Biochemist: The target is a universal stress protein from Shewanella: MNYKHILLSVALNKDSEKILRKAAQIAKQNNAQLSLIHVDLDIPHTYEGMLGIEFQERDQALRQESIAAMNQLANSQEYEIKEHIFHSGYVDDEIIDSVEKYHIDLLIMGHHKSSFIRQMLLSPSEPVLRNMPCDLMFIKLDDEE

The starting design is a 72-residue minibinder: HDYEDLRDLVRFALEQVRESRARLVVIQDEDGRTLVRVRRSEDGRRILVTPGPPDAEPQEVTLEEVIAYLRR

Folding the sequences together gives this model.
Amino acid sequence: MNYKHILLSVALNKDSEKILRKAAQIAKQNNAQLSLIHVDLDIPHTYEGMLGIEFQERDQALRQESIAAMNQLANSQEYEIKEHIFHSGYVDDEIIDSVEKYHIDLLIMGHHKSSFIRQMLLSPSEPVLRNMPCDLMFIKLDDEE
Amino acid sequence: HDYEDLRDLVRFALEQVRESRARLVVIQDEDGRTLVRVRRSEDGRRILVTPGPPDAEPQEVTLEEVIAYLRR
Repeated sequence: MNYKHILLSVALNKDSEKILRKAAQIAKQNNAQLSLIHVDLDIPHTYEGMLGIEFQERDQALRQESIAAMNQLANSQEYEIKEHIFHSGYVDDEIIDSVEKYHIDLLIMGHHKSSFIRQMLLSPSEPVLRNMPCDLMFIKLDDEE
Repeated sequence: HDYEDLRDLVRFALEQVRESRARLVVIQDEDGRTLVRVRRSEDGRRILVTPGPPDAEPQEVTLEEVIAYLRR
């Protein structure tokens, strides 16, 4: 493998640090840049875009909490994390946009039955990821207890 | 123990290589062991699947054959 810029999609859960360590090891072996992305799945289905200030304040607090968690996760590694990418929207769209914007040549994702990949497979309005312009690596995770 | 979840991942990987510009999809377990590699052949006409270790010979196999191998 001879990658230049690797993107890791993180769910910000108990497995994220382990997956990041693996991604950092792969990036180091390739002398590649490593970036993180987290996409909130709920923005198209939440009240944020439709409701008033009280929802916006709560949603901002949750968003700030997620950003802080991503920064803490990134700081857990000695390998430099080039971009900390946080978006709200459809997961496949936001990942594809970031892959193109940052010229990503490998996308790494964790997967178990509650992951975003399974949700994309089950979504009636969203097809399977298409036109992904880079290589993919899925890390199959054990089921939660 | 959840072969349906692995089957879904393999199907997704096959579709990514077939439907998109992805040249290689790798599925690993948590220990870093490669379970499956899916790639397009050099001439672009076939999809090659390599189950198990990285030195295994690439094969043109069905989804069911890959799943059966992984159950061993």

How does it sit?

Structural biologist: All the structures and binding outcomes here are computed, not measured. The binder's first strand pairs with the target's backbone from L136 to K140. Its first helix lays L9 and F12 on a hydrophobic patch around target F138, while binder D5 and D8 form salt bridges with target R118.

Biochemist: What does E to P at position 30 do?

Structural biologist: That mutant is predicted to bind more weakly. The loop glutamate pairs with target K18 and hydrogen-bonds to the backbone of target D142. Proline does neither, merely resting against target K18 and K140, and its rigid ring may distort the loop. The starting design remains the parent sequence.

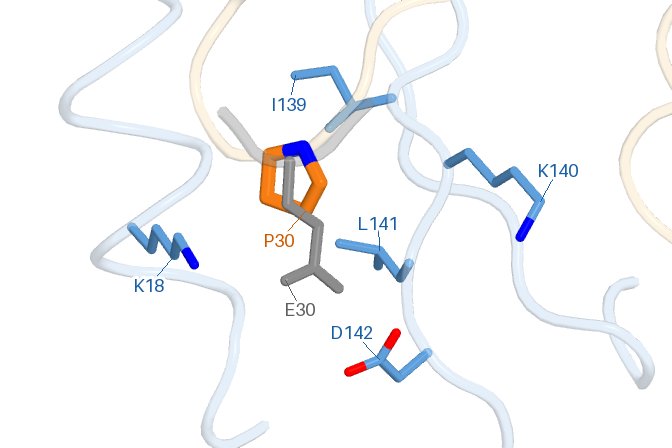
E to P at position 30, with the old side chain gray, the new one orange, and target residues including K18, K140 and D142 blue. In every panel, a dashed line is a polar contact in that particular model; the text follows the consensus of the predictions, so the two can differ.

Biochemist: And D to E at position 5?

Structural biologist: Predicted binding is about the same, so D stays. This helix residue trades its bonds to target H111 and R118 for contact with target H111 and K113, including a hydrogen bond to the latter's backbone. The exchange seems even.

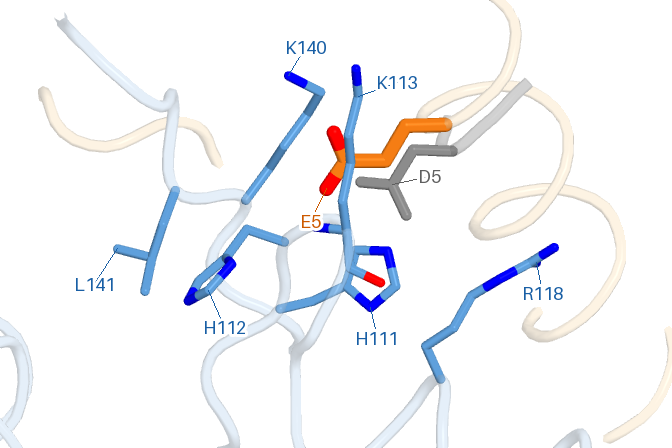
D to E at position 5, with target H111, K113 and R118.

Biochemist: What about E to L at position 30?

Structural biologist: It is predicted to bind about as tightly and isn't kept. Leucine gives up the salt bridge but lies against target I139 and L141, so nonpolar contact may compensate.

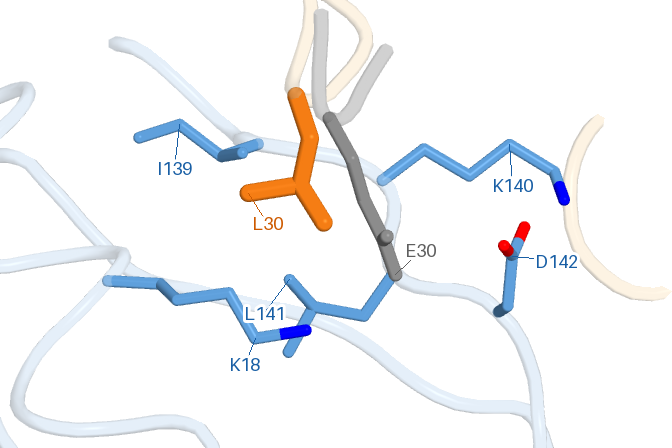
E to L at position 30, with target K18, I139 and L141.

Biochemist: Suppose we combine L to W at position 6, F to W at position 12 and G to Y at position 32?

Structural biologist: This mutant is predicted to bind far more weakly. In the parent sequence, L6 meets target K140, F12 sits among target I117, L121, L129 and F138, and loop residue G32 grazes target K22. The mutant can't be placed reliably, so crowding is only a guess, and no single mutation takes the blame.

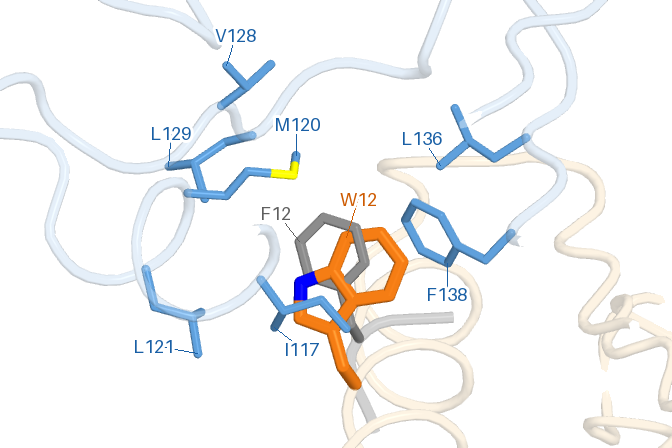
F to W at position 12, with target I117, L121, L129 and F138.

Biochemist: How does S to Q at position 20 fare?

Structural biologist: Expected binding hardly moves, and serine stays. It touches target N131 and M132 from the loop after the first helix, whereas glutamine only brushes N131. Those contacts appear dispensable here.

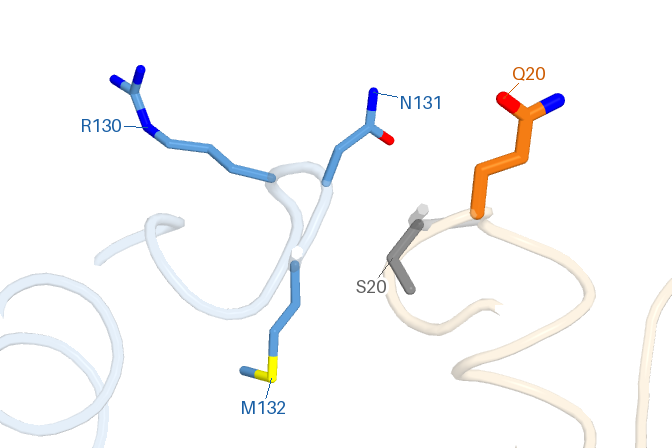
S to Q at position 20, with target R130, N131 and M132.

Biochemist: And E to D at position 30?

Structural biologist: The binding prediction is level, so E remains. The shorter acid still reaches target K18 and L141, and still sits near the like charge of target D142.

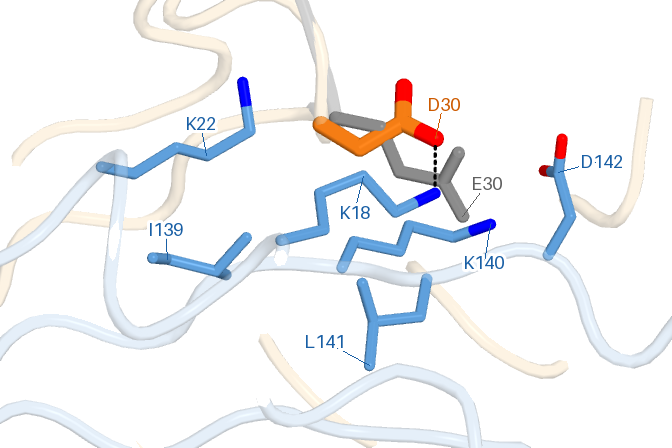
E to D at position 30, with target K18, L141 and D142.

Biochemist: What happens with L to V at position 63?

Structural biologist: It is predicted to bind more tightly and becomes the parent sequence. Neither residue makes lasting contact with the target from this spot in the second helix, so the contacts don't explain the gain.

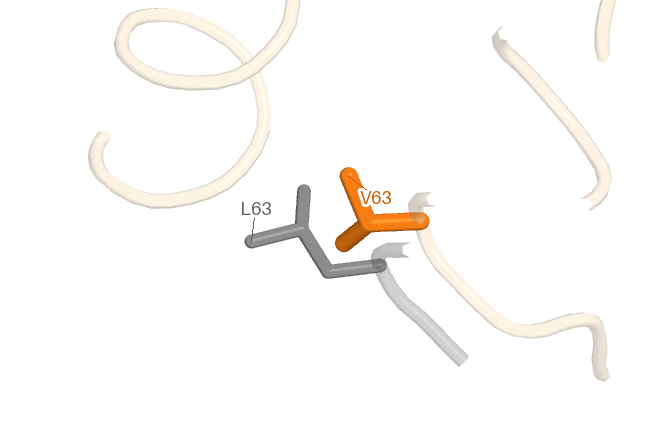
L to V at position 63, with no target residue close enough to draw.

Biochemist: And A to T at position 22?

Structural biologist: This mutant is also predicted to bind more tightly, and threonine is carried forward. Alanine, in the loop before the strand, bonds to target M132 through its backbone alone. Threonine keeps that bond and adds hydrogen bonds to the backbone of target M132 and C134. Its hydroxyl probably anchors the approach to the paired strands.

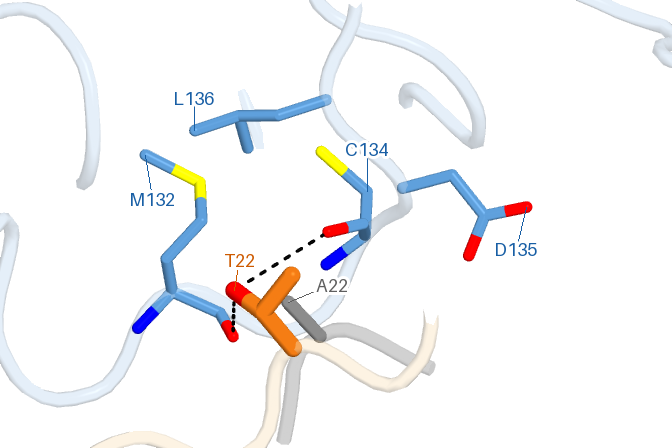
A to T at position 22, with target M132 and C134.

Biochemist: What about Q to L at position 16?

Structural biologist: Predicted affinity is much the same, so the parent sequence stands. The helix glutamine hydrogen-bonds to the backbone of target L129 and touches target L136. Leucine just leans on L129, and nonpolar burial may offset the lost bond.

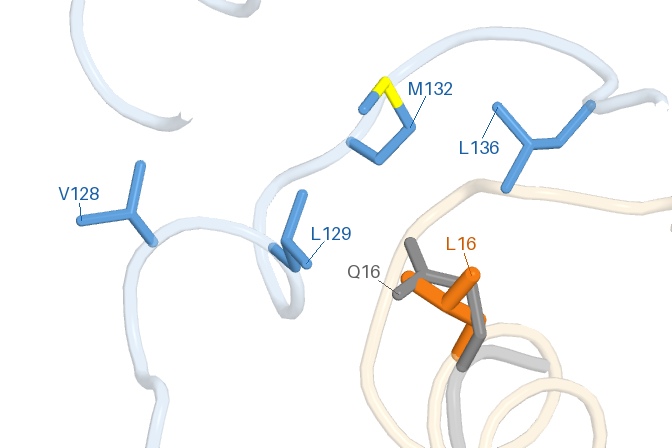
Q to L at position 16, with target L129 and L136.

Biochemist: How about Q to Y at position 28?

Structural biologist: With tyrosine, the design is predicted to bind more weakly. This strand position keeps its backbone bonds to target F138 and K140 and its contact with target M137, but binder V26 loses touch with that methionine. The ring may disturb the neighboring fit.

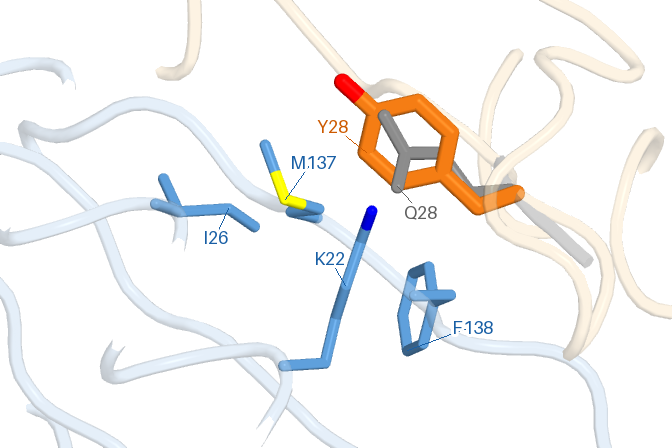
Q to Y at position 28, with target M137 and F138.

Biochemist: And Q to V at position 28?

Structural biologist: No real change in binding is predicted, and glutamine stays. Valine preserves the backbone pairing and touches target I139 as well as M137. A compact, branched side chain suits a strand, which may be why it is tolerated.

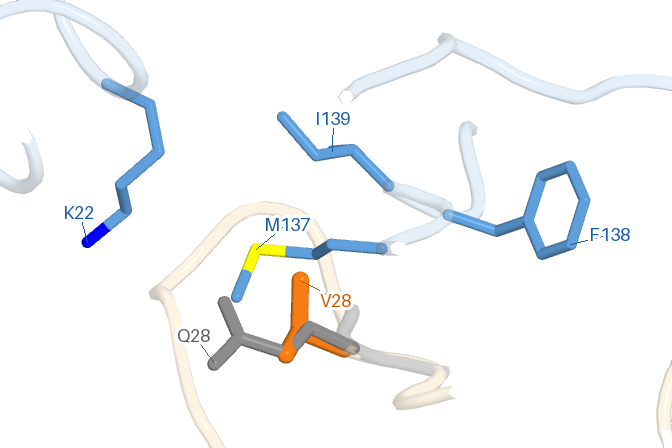
Q to V at position 28, with target M137, F138 and I139.

Biochemist: What does S to R at position 20 give?

Structural biologist: A mutant predicted to bind more weakly. In the current parent sequence, serine hydrogen-bonds to the backbone of target L129, N131 and M132, while arginine finds no stable partner. It is probably too long to tuck in there.

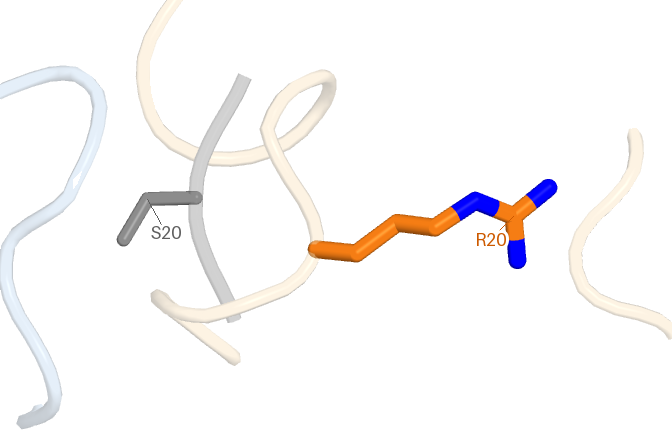
S to R at position 20, with the old binder laid onto the new pose and no target residue close enough to draw.

Biochemist: And L to W at position 6 on its own?

Structural biologist: It is predicted to bind more weakly. Tryptophan meets target K140 as leucine does, but neighboring binder D5 loses its hydrogen bond to target H111 and the salt bridge it now has with K140. The bulk may shift this end of the helix.

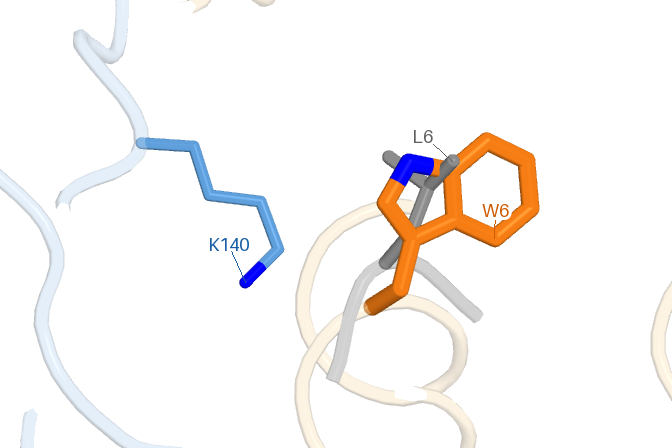
L to W at position 6, with target K140.

Biochemist: What if D to E at position 5 comes with L to R at position 6 and S to N at position 20?

Structural biologist: That combination is predicted to bind more weakly. E5 keeps a salt bridge to target K140 but loses target H111 and R118. R6 gives up leucine's contact with target K140, perhaps through charge repulsion. N20 bonds to the backbone of target R130 instead of serine's partners. Their separate costs are unknown.

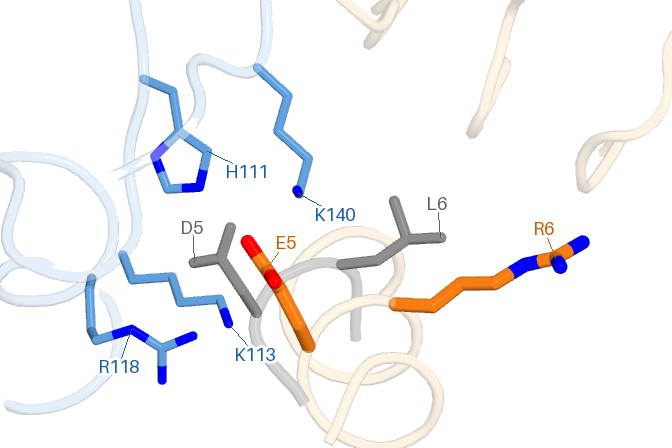
D to E at position 5 and L to R at position 6, with target H111, R118 and K140.

Biochemist: How does D to M at position 8 do?

Structural biologist: Modelled binding holds steady, and D is retained. Methionine lies along target R118 where aspartate forms a salt bridge, so that charge pair seems replaceable.

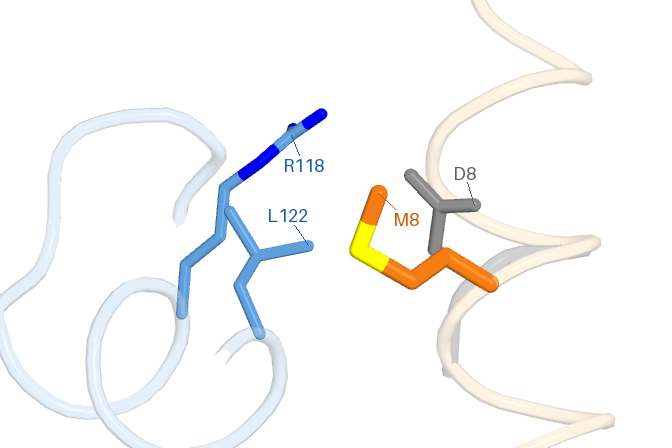
D to M at position 8, with target R118 and L122.

Biochemist: And L to Y at position 9?

Structural biologist: The tyrosine mutant is predicted to bind more weakly. Leucine fits against target H111 and F138. Tyrosine keeps F138 and reaches target S114, I117 and K140, but binder D5 loses its bond to target H111, and binder L6 leaves target K140. The ring apparently gains contacts at its neighbors' expense.

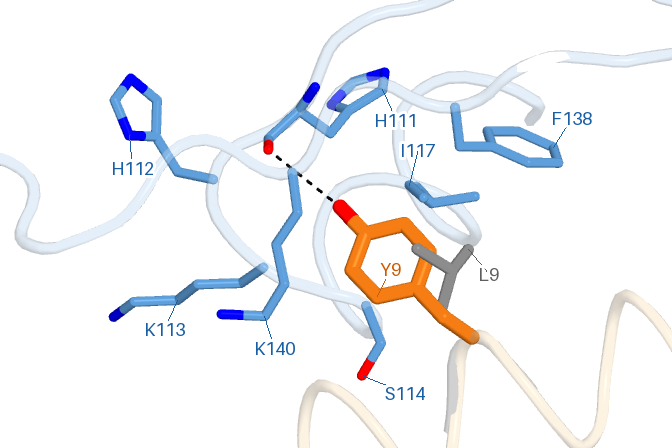
L to Y at position 9, with target H111, S114, I117, F138 and K140.

Biochemist: What about D to Y at position 2?

Structural biologist: It is predicted to bind about equally and isn't adopted. Near the binder's N terminus, a salt bridge with target K113 gives way to contact with target K140.

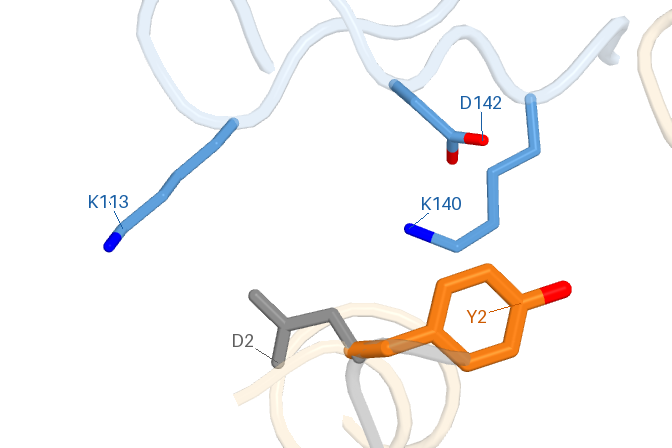
D to Y at position 2, with target K113 and K140.

Biochemist: And Q to L at position 16, E to Y at position 19 and V to L at position 61 together?

Structural biologist: This mutant is predicted to bind more tightly and becomes the parent sequence. L16 exchanges glutamine's hydrogen bond for a hydrophobic seat among target V128, M132 and L136. Y19, on the same helix, skims target L129 and R130 where glutamate skims V128, and loop position 61 has no lasting target contact either way. L16 alone is neutral, so the gain seems to need at least one of the others, though the contacts don't say which.

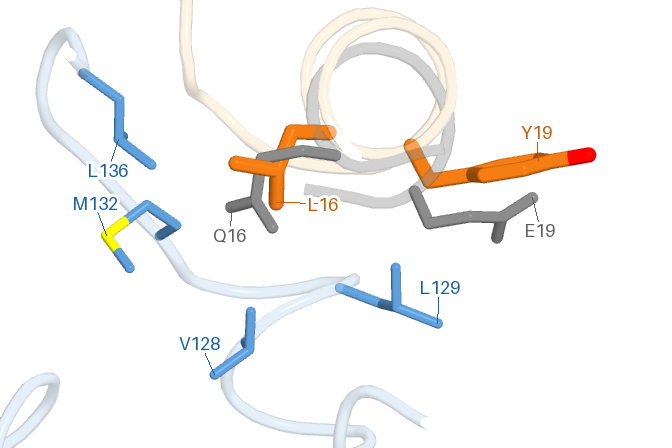
Q to L at position 16 and E to Y at position 19, with target V128, L129, M132 and L136.

Biochemist: What about S to Y at position 20, V to G at position 25 and E to D at position 30?

Structural biologist: That mutant is predicted to bind far more weakly. Y20 reaches beyond serine's contacts to target D92, I96 and L121, and D30 adds a salt bridge to target K22. G25, however, loses nearly all of valine's contact with target L136 and F138. Glycine could leave a cavity and loosen the strand, and tyrosine could displace the loop, but neither effect is isolated.

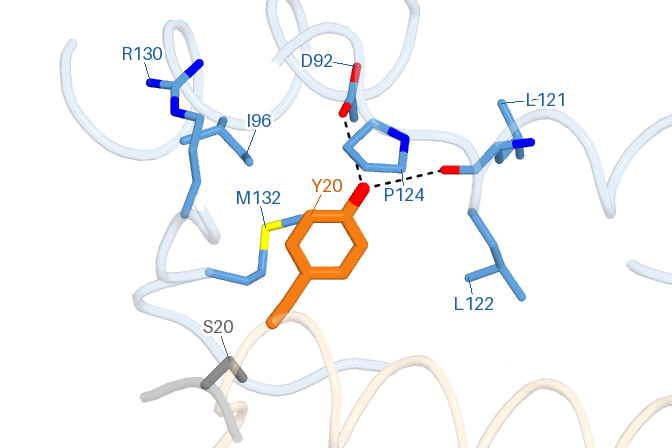
S to Y at position 20, with target D92, I96, L121, R130 and M132.

Biochemist: Which design comes out best overall?

Structural biologist: The one carrying L16, Y19, T22, L61 and V63, which is predicted to bind far more tightly than the start, with a confidently modelled interface: HDYEDLRDLVRFALELVRYSRTRLVVIQDEDGRTLVRVRRSEDGRRILVTPGPPDAEPQELTVEEVIAYLRR

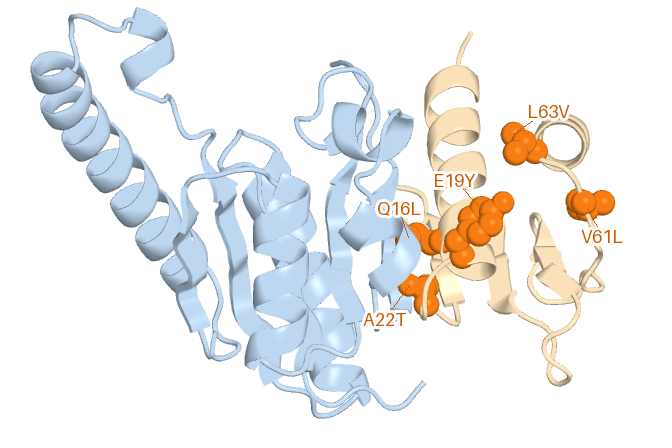
The whole final complex, with the target pale blue, the binder pale orange and side chains that differ from the start as orange spheres.

Biochemist: So what does this target want from a binder?

Structural biologist: The predictions favor a strand at binder positions 24 to 28 that pairs with the target's backbone, with V25 and I27 covering target F138. Beside it, hydrophobic binder L9, F12 and L16 cover target L121, V128, L136 and F138. In the connecting loop they favor small hydroxyl-bearing residues, serine at 20 and especially threonine at 22, close to the target's backbone. The edges are more permissive: binder position 5 takes either acid, 8 takes methionine, and 30 takes an acid or leucine.

They disfavor large aromatics at binder positions 6, 9 and 28, arginine at 20 and proline at 30. Tryptophan at 12 and glycine at 25 are suspect too, though the evidence comes only from combined mutations.